User: The target is the flavodoxin-like domain of the self-sufficient cytochrome P450 monooxygenase CYP505E5 from Aspergillus niger.

Target sequence: VSFFYGSNSGTCKALAHQLASNMMSRGYTTQKLAPLDNAVGNLPRDQPVIILTTTYDGQPTDDAKKFVAWLETGNVPSLQGISYAVFGCGHHDWTQTFYRIPILIDDLMHKAGATRLAPRGAANAAVSDLFSDLEAWEETSL

Starting minibinder: GIYEVFLFVTSPRVFRLAEREVEELMRRIREAETEEEVRAVMEELRRVLLRYKRRHPGVHFRALAFPSNGVEGKLLVVDIPPN

In silico complex, binder last:
Amino acid sequence: VSFFYGSNSGTCKALAHQLASNMMSRGYTTQKLAPLDNAVGNLPRDQPVIILTTTYDGQPTDDAKKFVAWLETGNVPSLQGISYAVFGCGHHDWTQTFYRIPILIDDLMHKAGATRLAPRGAANAAVSDLFSDLEAWEETSL
Amino acid sequence: GIYEVFLFVTSPRVFRLAEREVEELMRRIREAETEEEVRAVMEELRRVLLRYKRRHPGVHFRALAFPSNGVEGKLLVVDIPPN
């Protein structure tokens, strides 16, 4: 499994490490755990891709900006054969931008031909324990 | 150092109360040169967080230490769930 994270504060990076550790205890191998920008032109087809990211002031995090721009410009090659899942963190006080970037990534990857492994996961930092939300999503969807 | 560290506390107020005491331990984790040193400091952090948990039983404390080059390595976790 390859994990890509978008994180300014380190929250999604920590979530990615936790999820990778949990999946390793279930017999999965972690091939990569890296910033989302490292996935530009580098998404594997021979293993699941898990993306953990957030919206920062309506925009991608600093380490995810290139990846989002790549998907948005339409210069992305077909993503057919890529299997992926997205987990997003948000805070409900960010009304219209609450999960904008996780939703955008999920929509654009699907439009480019990638296959969803699971419904998009979500955590709301204002009202919940992020690690408990991640665990529940893994248990029900992965 | 060879490890990064992240502290999660479900109460920002309690995080700020504990911050001064745990900041030194987190700095020692970031500066550690061996996994054995990281584990030892993580155990010290556990004991500190348990003291705060006793006064704030509804708060969840979680500390994660992970390798600086996030490709491979052992995740070290101190997890203190709420009552």
């Amino acid at each position: 499994v390859s994990f890509f994270y978008g994180s300014n504060s380190g929250t999604c990076k920590a979530l990615a490490h936790q999820l990778a550790s949990n999946m390793m205890s279930r017999g999965y191998t972690t091939q990569k755990l890296a910033p989302l920008d490292n996935a530009v032109g580098n998404l594997p087809r021979d293993q699941p891709v898990i993306i953990l990211t957030t919206t920062y002031d309506g925009q991608p995090t600093d380490d995810a900006k290139k990846f989002v721009a790549w998907l948005e410009t339409g210069n992305v090659p077909s993503l057919q054969g890529i299997s992926y899942a997205v987990f997003g963190c948000g805070h409900h006080d960010w009304t219209q931008t609450f999960y904008r970037i996780p939703i955008l990534i999920d929509d654009l990857m699907h439009k480019a031909g990638a296959t969803r492994l699971a419904p998009r996961g979500a955590a709301n930092a204002a009202v919940s324990d992020l690690f408990s939300d991640l665990e529940a999503w893994e248990e029900t969807s992965l | 150092g060879i490890y990064e560290v992240f502290l999660f506390v479900t109460s920002p107020r309690v995080f700020r109360l504990a911050e001064r005491e745990v900041e030194e331990l987190m700095r020692r984790i970031r500066e550690a040169e061996t996994e054995e040193e990281v584990r030892a400091v993580m155990e010290e952090l556990r004991r500190v967080l348990l003291r705060y948990k006793r006064r704030h039983p509804g708060v969840h404390f979680r500390a994660l230490a992970f390798p600086s080059n996030g490709v491979e390595g052992k995740l070290l976790v101190v997890d203190i769930p709420p009552n």

All structures and binding outcomes here are computed predictions, not measurements.

The first candidate changes the binder's F to V at position 6 and F to Y at position 66. F6, on strand 1, touches the target's G10, T11 and A14, while F66, on strand 2, touches K13, A14 and H17. Does it retain less affinity than the starting design?

Reply: Yes, far less is predicted, and no reliable bound pose emerges. Valine may leave a gap where the ring sat, but the two effects can't be separated here. The starting sequence remains the working design.

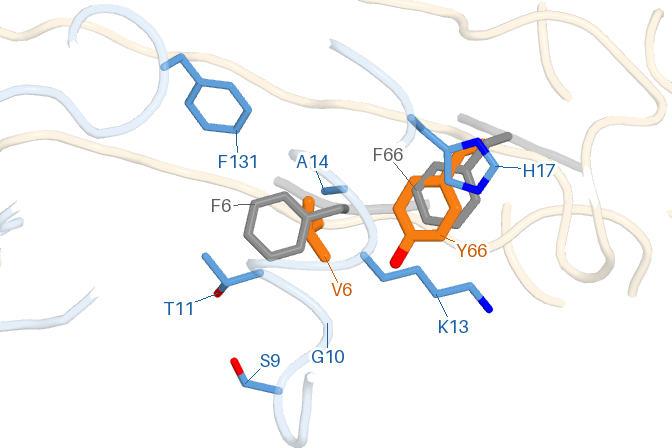
F to V at 6 and F to Y at 66 near G10, T11, K13, A14 and H17, with old side chains gray, new ones orange and target residues blue. Dashes in these pictures mark polar contacts in a single prediction; the discussion ignores those that don't recur across predictions.

User: My colleague thinks L to K at position 64 weakens binding. L64, on strand 2, rests against the target's A14 and F131. Is that so?

Reply: The prediction agrees, by a wide margin, and the model finds no convincing pose. Lysine probably forces a charge onto a nonpolar patch.

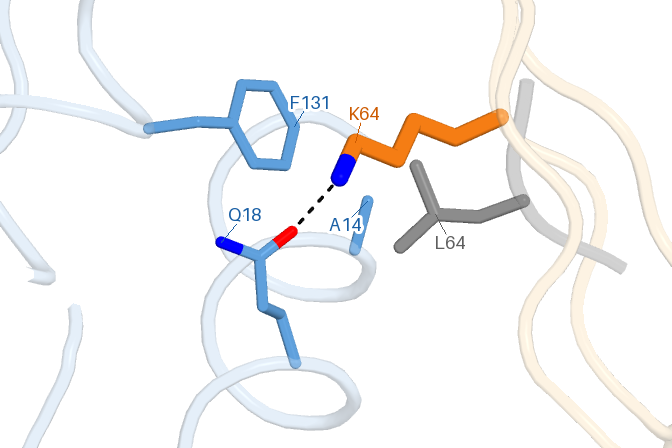
L to K at 64, near the target's A14, Q18 and F131.

User: R62, on strand 2, lies against the target's F131. Would R to F at position 62 improve the working design?

Reply: No, it is a large predicted setback, with no dependable pose. A ring could in principle pack on F131, so arginine's flexibility or charged tip may matter.

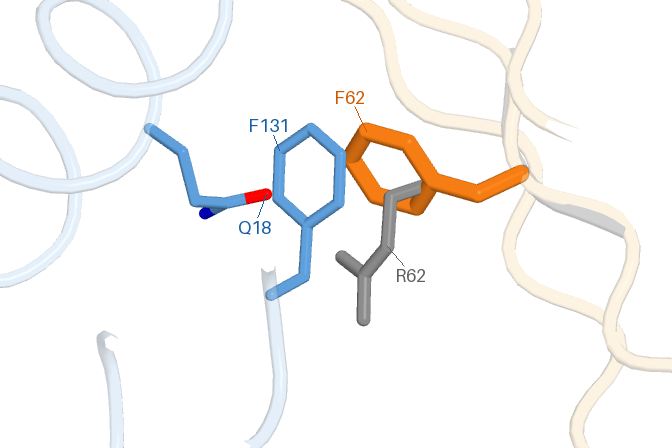
R to F at 62, laid onto the earlier design's pose, near the target's Q18 and F131.

User: The loop residue L75 touches the target's H17, Q18 and S21. Is binding better after L to F at position 75?

Reply: No, predicted binding is much worse, and the placement becomes uncertain. The rigid ring may be too bulky against this target helix.

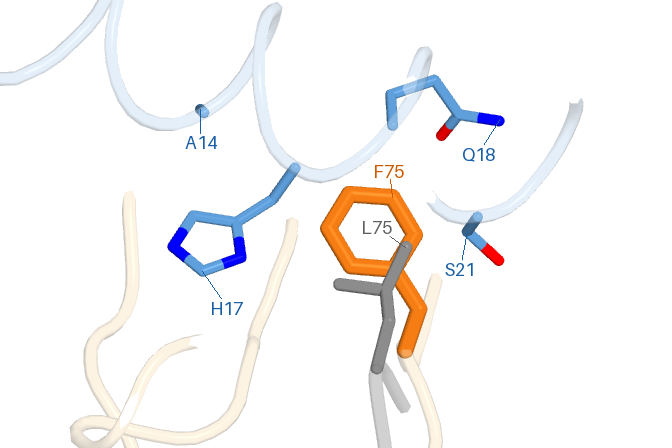
L to F at 75, near the target's H17, Q18 and S21.

User: Take F to W at position 6 with F to I at position 66. The original rings cover the target's G10, T11, K13, A14 and H17. Keep or drop?

Reply: Drop it; predicted binding suffers badly, with no credible pose. Tryptophan may crowd its site, or isoleucine may cover too little of the helix.

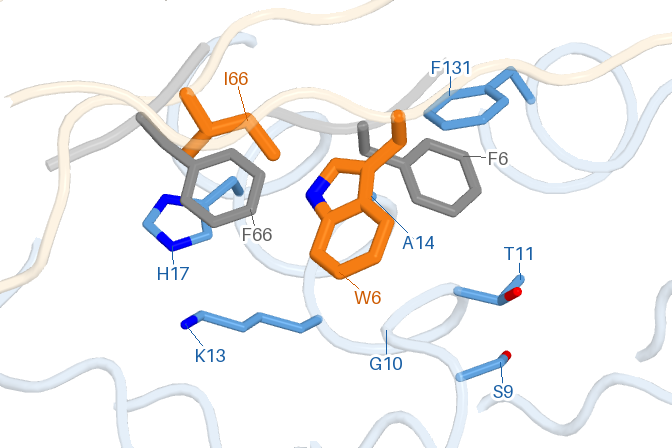
F to W at 6 and F to I at 66, near the target's G10, T11, K13, A14 and H17.

User: Evaluate M to F at position 26. M26, in helix 1, makes no lasting contact with the target.

Reply: It is predicted to outperform the starting sequence and becomes the working design. F26 also stays off the target, so contacts don't explain the gain; firmer packing within the binder is one possibility.

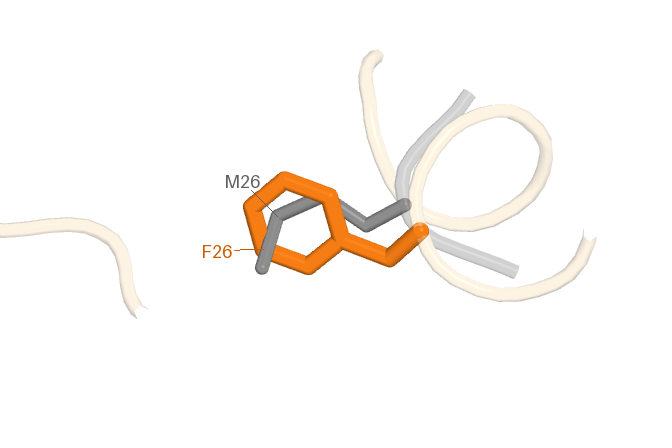
M to F at 26, with no target residue close enough to draw.

User: Now F to S at position 6 and R to V at position 62. F6 covers the target's G10, T11 and A14. In the working design, R62 touches F131 and hydrogen-bonds to Q18. Does this candidate retain less affinity?

Reply: Yes, much less in the prediction, which settles on no clear pose. Both side chains shrink, probably giving up packing, and valine cannot make arginine's hydrogen bond.

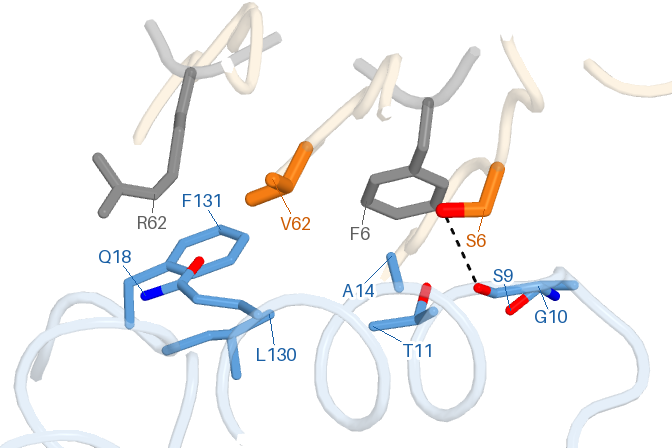
F to S at 6 and R to V at 62, near the target's G10, T11, A14, Q18 and F131.

User: My colleague expects weaker binding from F to Y at position 66 with V to L at position 71. F66 meets the target's K13, A14 and H17, and V71, in a loop, meets T30 and L33. Do you agree?

Reply: No, predicted binding is comparable, and the working design stays. Y66 keeps the same partners, while L71 touches T30 but loses L33. The added hydroxyl seems tolerated, which casts suspicion on V6 in the first candidate.

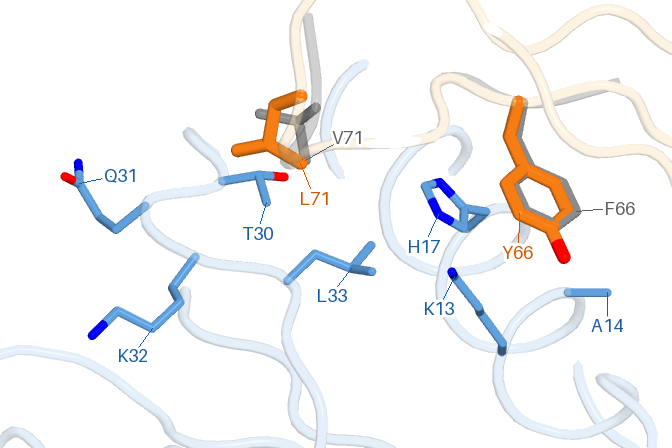
F to Y at 66 and V to L at 71, near the target's K13, A14, H17, T30 and L33.

User: Would H to R at position 60 with R to V at position 62 be an improvement? The loop residue H60 touches and hydrogen-bonds to the target's D129, and R62 engages Q18 and F131.

Reply: No, a major setback is predicted. R60 forms a salt bridge with D129 and a hydrogen bond to S132. V62 still touches F131 but loses Q18, and the binder's V71 leaves T30 and L33. Losing R62 may outweigh the new salt bridge.

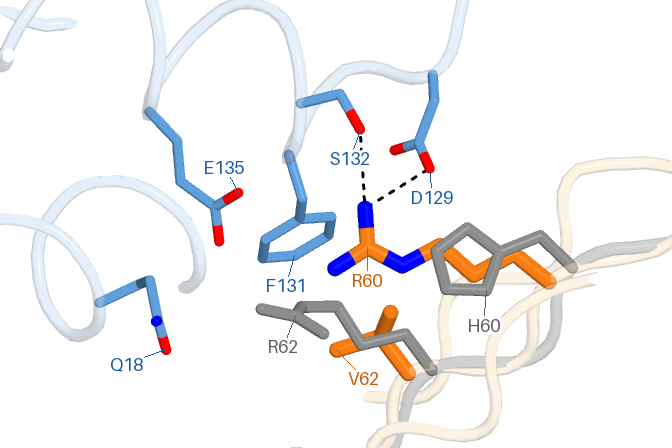
H to R at 60 and R to V at 62, near the target's Q18, D129, F131 and S132.

User: L64 currently rests on the target's F131, and F66 on K13, A14 and H17. Is binding better after L to I at position 64 with F to Y at position 66?

Reply: No, it is predicted to be worse. I64 keeps F131 and adds Q18, and Y66 keeps its partners. Since Y66 seemed tolerated earlier, isoleucine's branching near the backbone is the likelier problem, though it isn't tested alone.

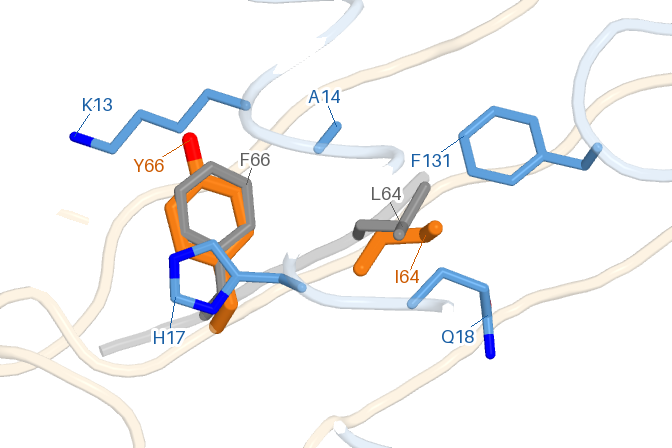
L to I at 64 and F to Y at 66, near the target's K13, A14, H17, Q18 and F131.

User: Would you keep R to K at position 62 with F to L at position 66? R62 contacts the target's Q18 and F131, and F66 contacts K13, A14 and H17.

Reply: Drop it; predicted binding falls sharply. Both new residues keep those partners, but strand 1 rearranges its contacts: the binder's F8 takes over T11 and A14 from F6 and leaves D129. Either substitution might have shifted the fit.

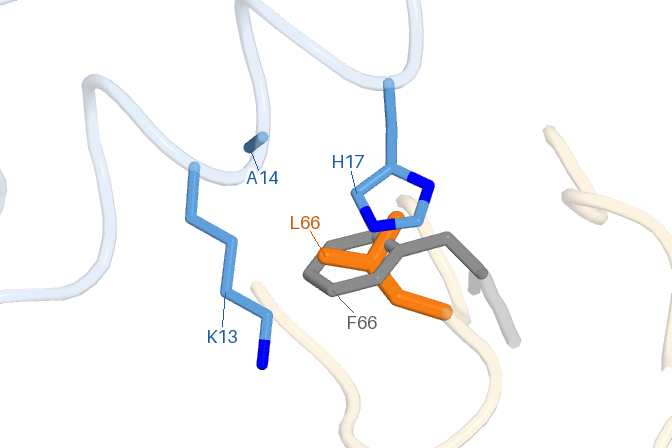
F to L at 66, near the target's K13, A14 and H17.

User: Evaluate F to Y at position 6 with H to R at position 60. F6 sits on the target's G10, T11 and A14, and H60 hydrogen-bonds to D129.

Reply: It is predicted to outperform the working design, so both substitutions carry forward. Y6 keeps that packing, reaches F131 and hydrogen-bonds to T11. R60 forms a salt bridge with D129. The binder's R62 also trades Q18 for a salt bridge with D129 and a hydrogen bond to S132. Either substitution could help, and R60 appearing here points toward V62 as the earlier liability.

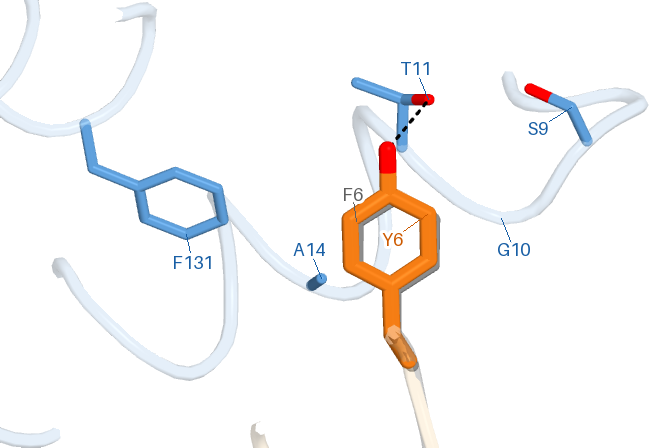
F to Y at 6, near the target's G10, T11, A14 and F131.

User: F8, on strand 1, lies against the target's D129, L130 and F131. Does F to I at position 8 leave less affinity?

Reply: Yes, far less is predicted. I8 reaches only F131, and the binder's R62 returns to Q18, losing D129 and S132. The broad ring probably both covers this patch and helps position the arginine.

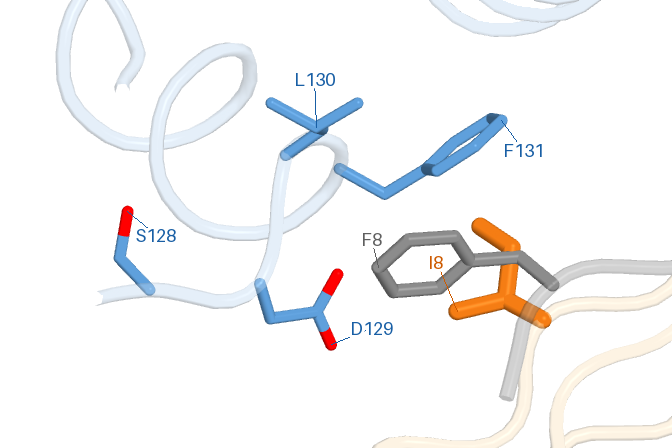
F to I at 8, near the target's D129, L130 and F131.

User: My colleague suspects that E to D at position 4 with R to E at position 39 binds more poorly. E4, on strand 1, forms a salt bridge with the target's K13, and R39, in helix 2, has no stable target contact. Your opinion?

Reply: It is predicted to bind more strongly, and becomes the working design. D4 keeps the salt bridge and E39 stays off the interface, so the contacts don't reveal why. The shorter acid or the changed overall charge could contribute.

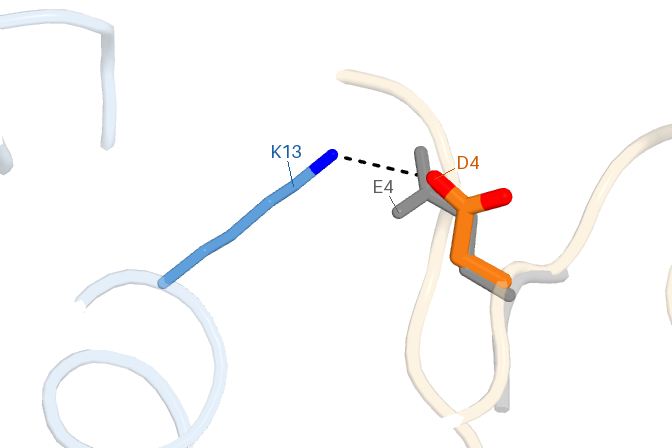
E to D at 4, beside the target's K13.

User: Would A to V at position 18 with R to E at position 51 improve things? These binder residues sit in helices 1 and 2, and neither consistently touches the target.

Reply: No, the predicted change is lateral, so neither carries forward. The new side chains also lie off the interface, which probably explains the lack of effect.

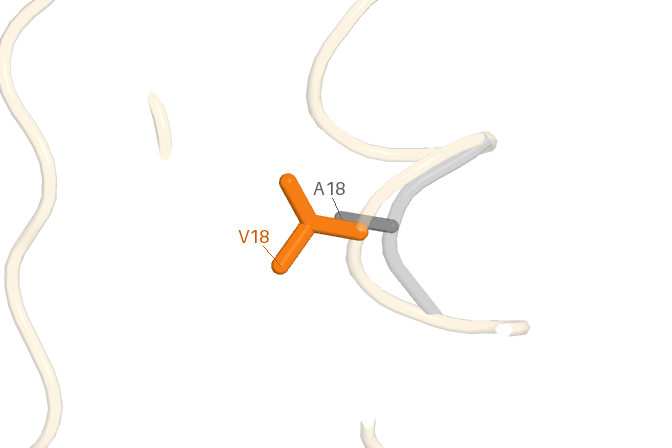
A to V at 18, with no target residue close enough to draw.

User: Y52, in helix 2, has no regular contact with the target. Is binding better after Y to W at position 52?

Reply: Not better; predicted binding is about the same. W52 makes no steady contact either, so its larger ring likely adds nothing to the interface.

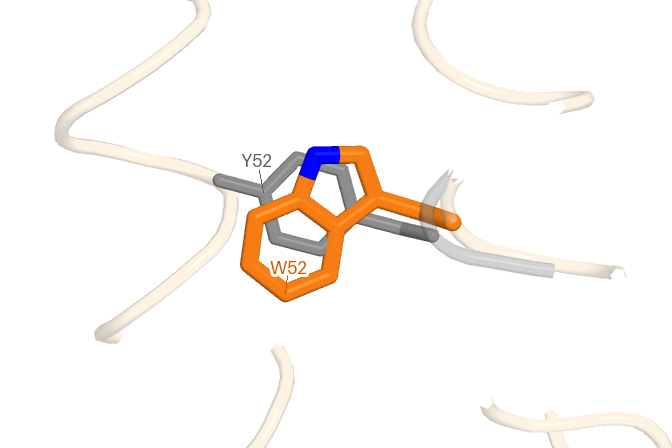
Y to W at 52, with no target residue close enough to draw.

User: Which design comes out best, and what does this target want?

Reply: The best carries E to D at position 4, F to Y at 6, M to F at 26, R to E at 39 and H to R at 60. It is predicted to bind far better than the start, with a confidently modelled interface.

Final sequence: GIYDVYLFVTSPRVFRLAEREVEELFRRIREAETEEEVEAVMEELRRVLLRYKRRHPGVRFRALAFPSNGVEGKLLVVDIPPN

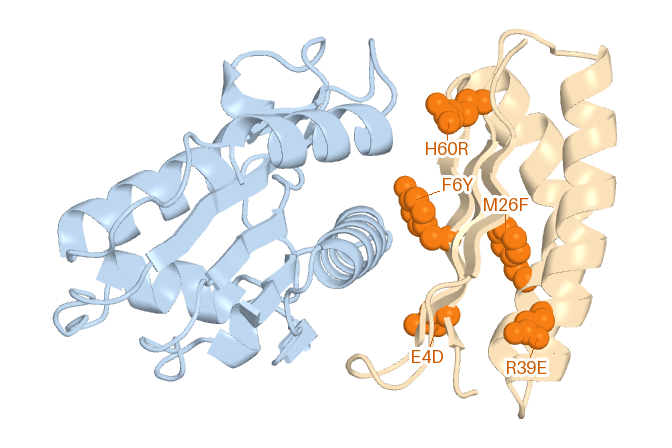
The final complex, with the target pale blue, the binder pale orange and side chains that differ from the start as orange spheres.

The predictions favor an aromatic and nonpolar center on the binder's strands. Y6 covers the target's G10, T11, A14 and F131 and hydrogen-bonds to T11. F8 spans D129 to F131, L64 rests on A14 and F131, and F66, where tyrosine seems acceptable, covers K13, A14 and H17.

Around that center, they favor complementary charges: an acid at binder position 4 for the target's K13, and arginines at 60 and 62 for D129. In the binder's loops, L75 packs against H17, Q18 and S21, V71 touches T30 and L33, T10 touches D129, and the backbone of S68 hydrogen-bonds to K13.

The predictions argue against lysine at 64, isoleucine at 8 and phenylalanine at 62 or 75. On evidence from paired substitutions only, they also disfavor small residues or tryptophan at 6, valine or lysine at 62, isoleucine at 64 and aliphatic side chains at 66.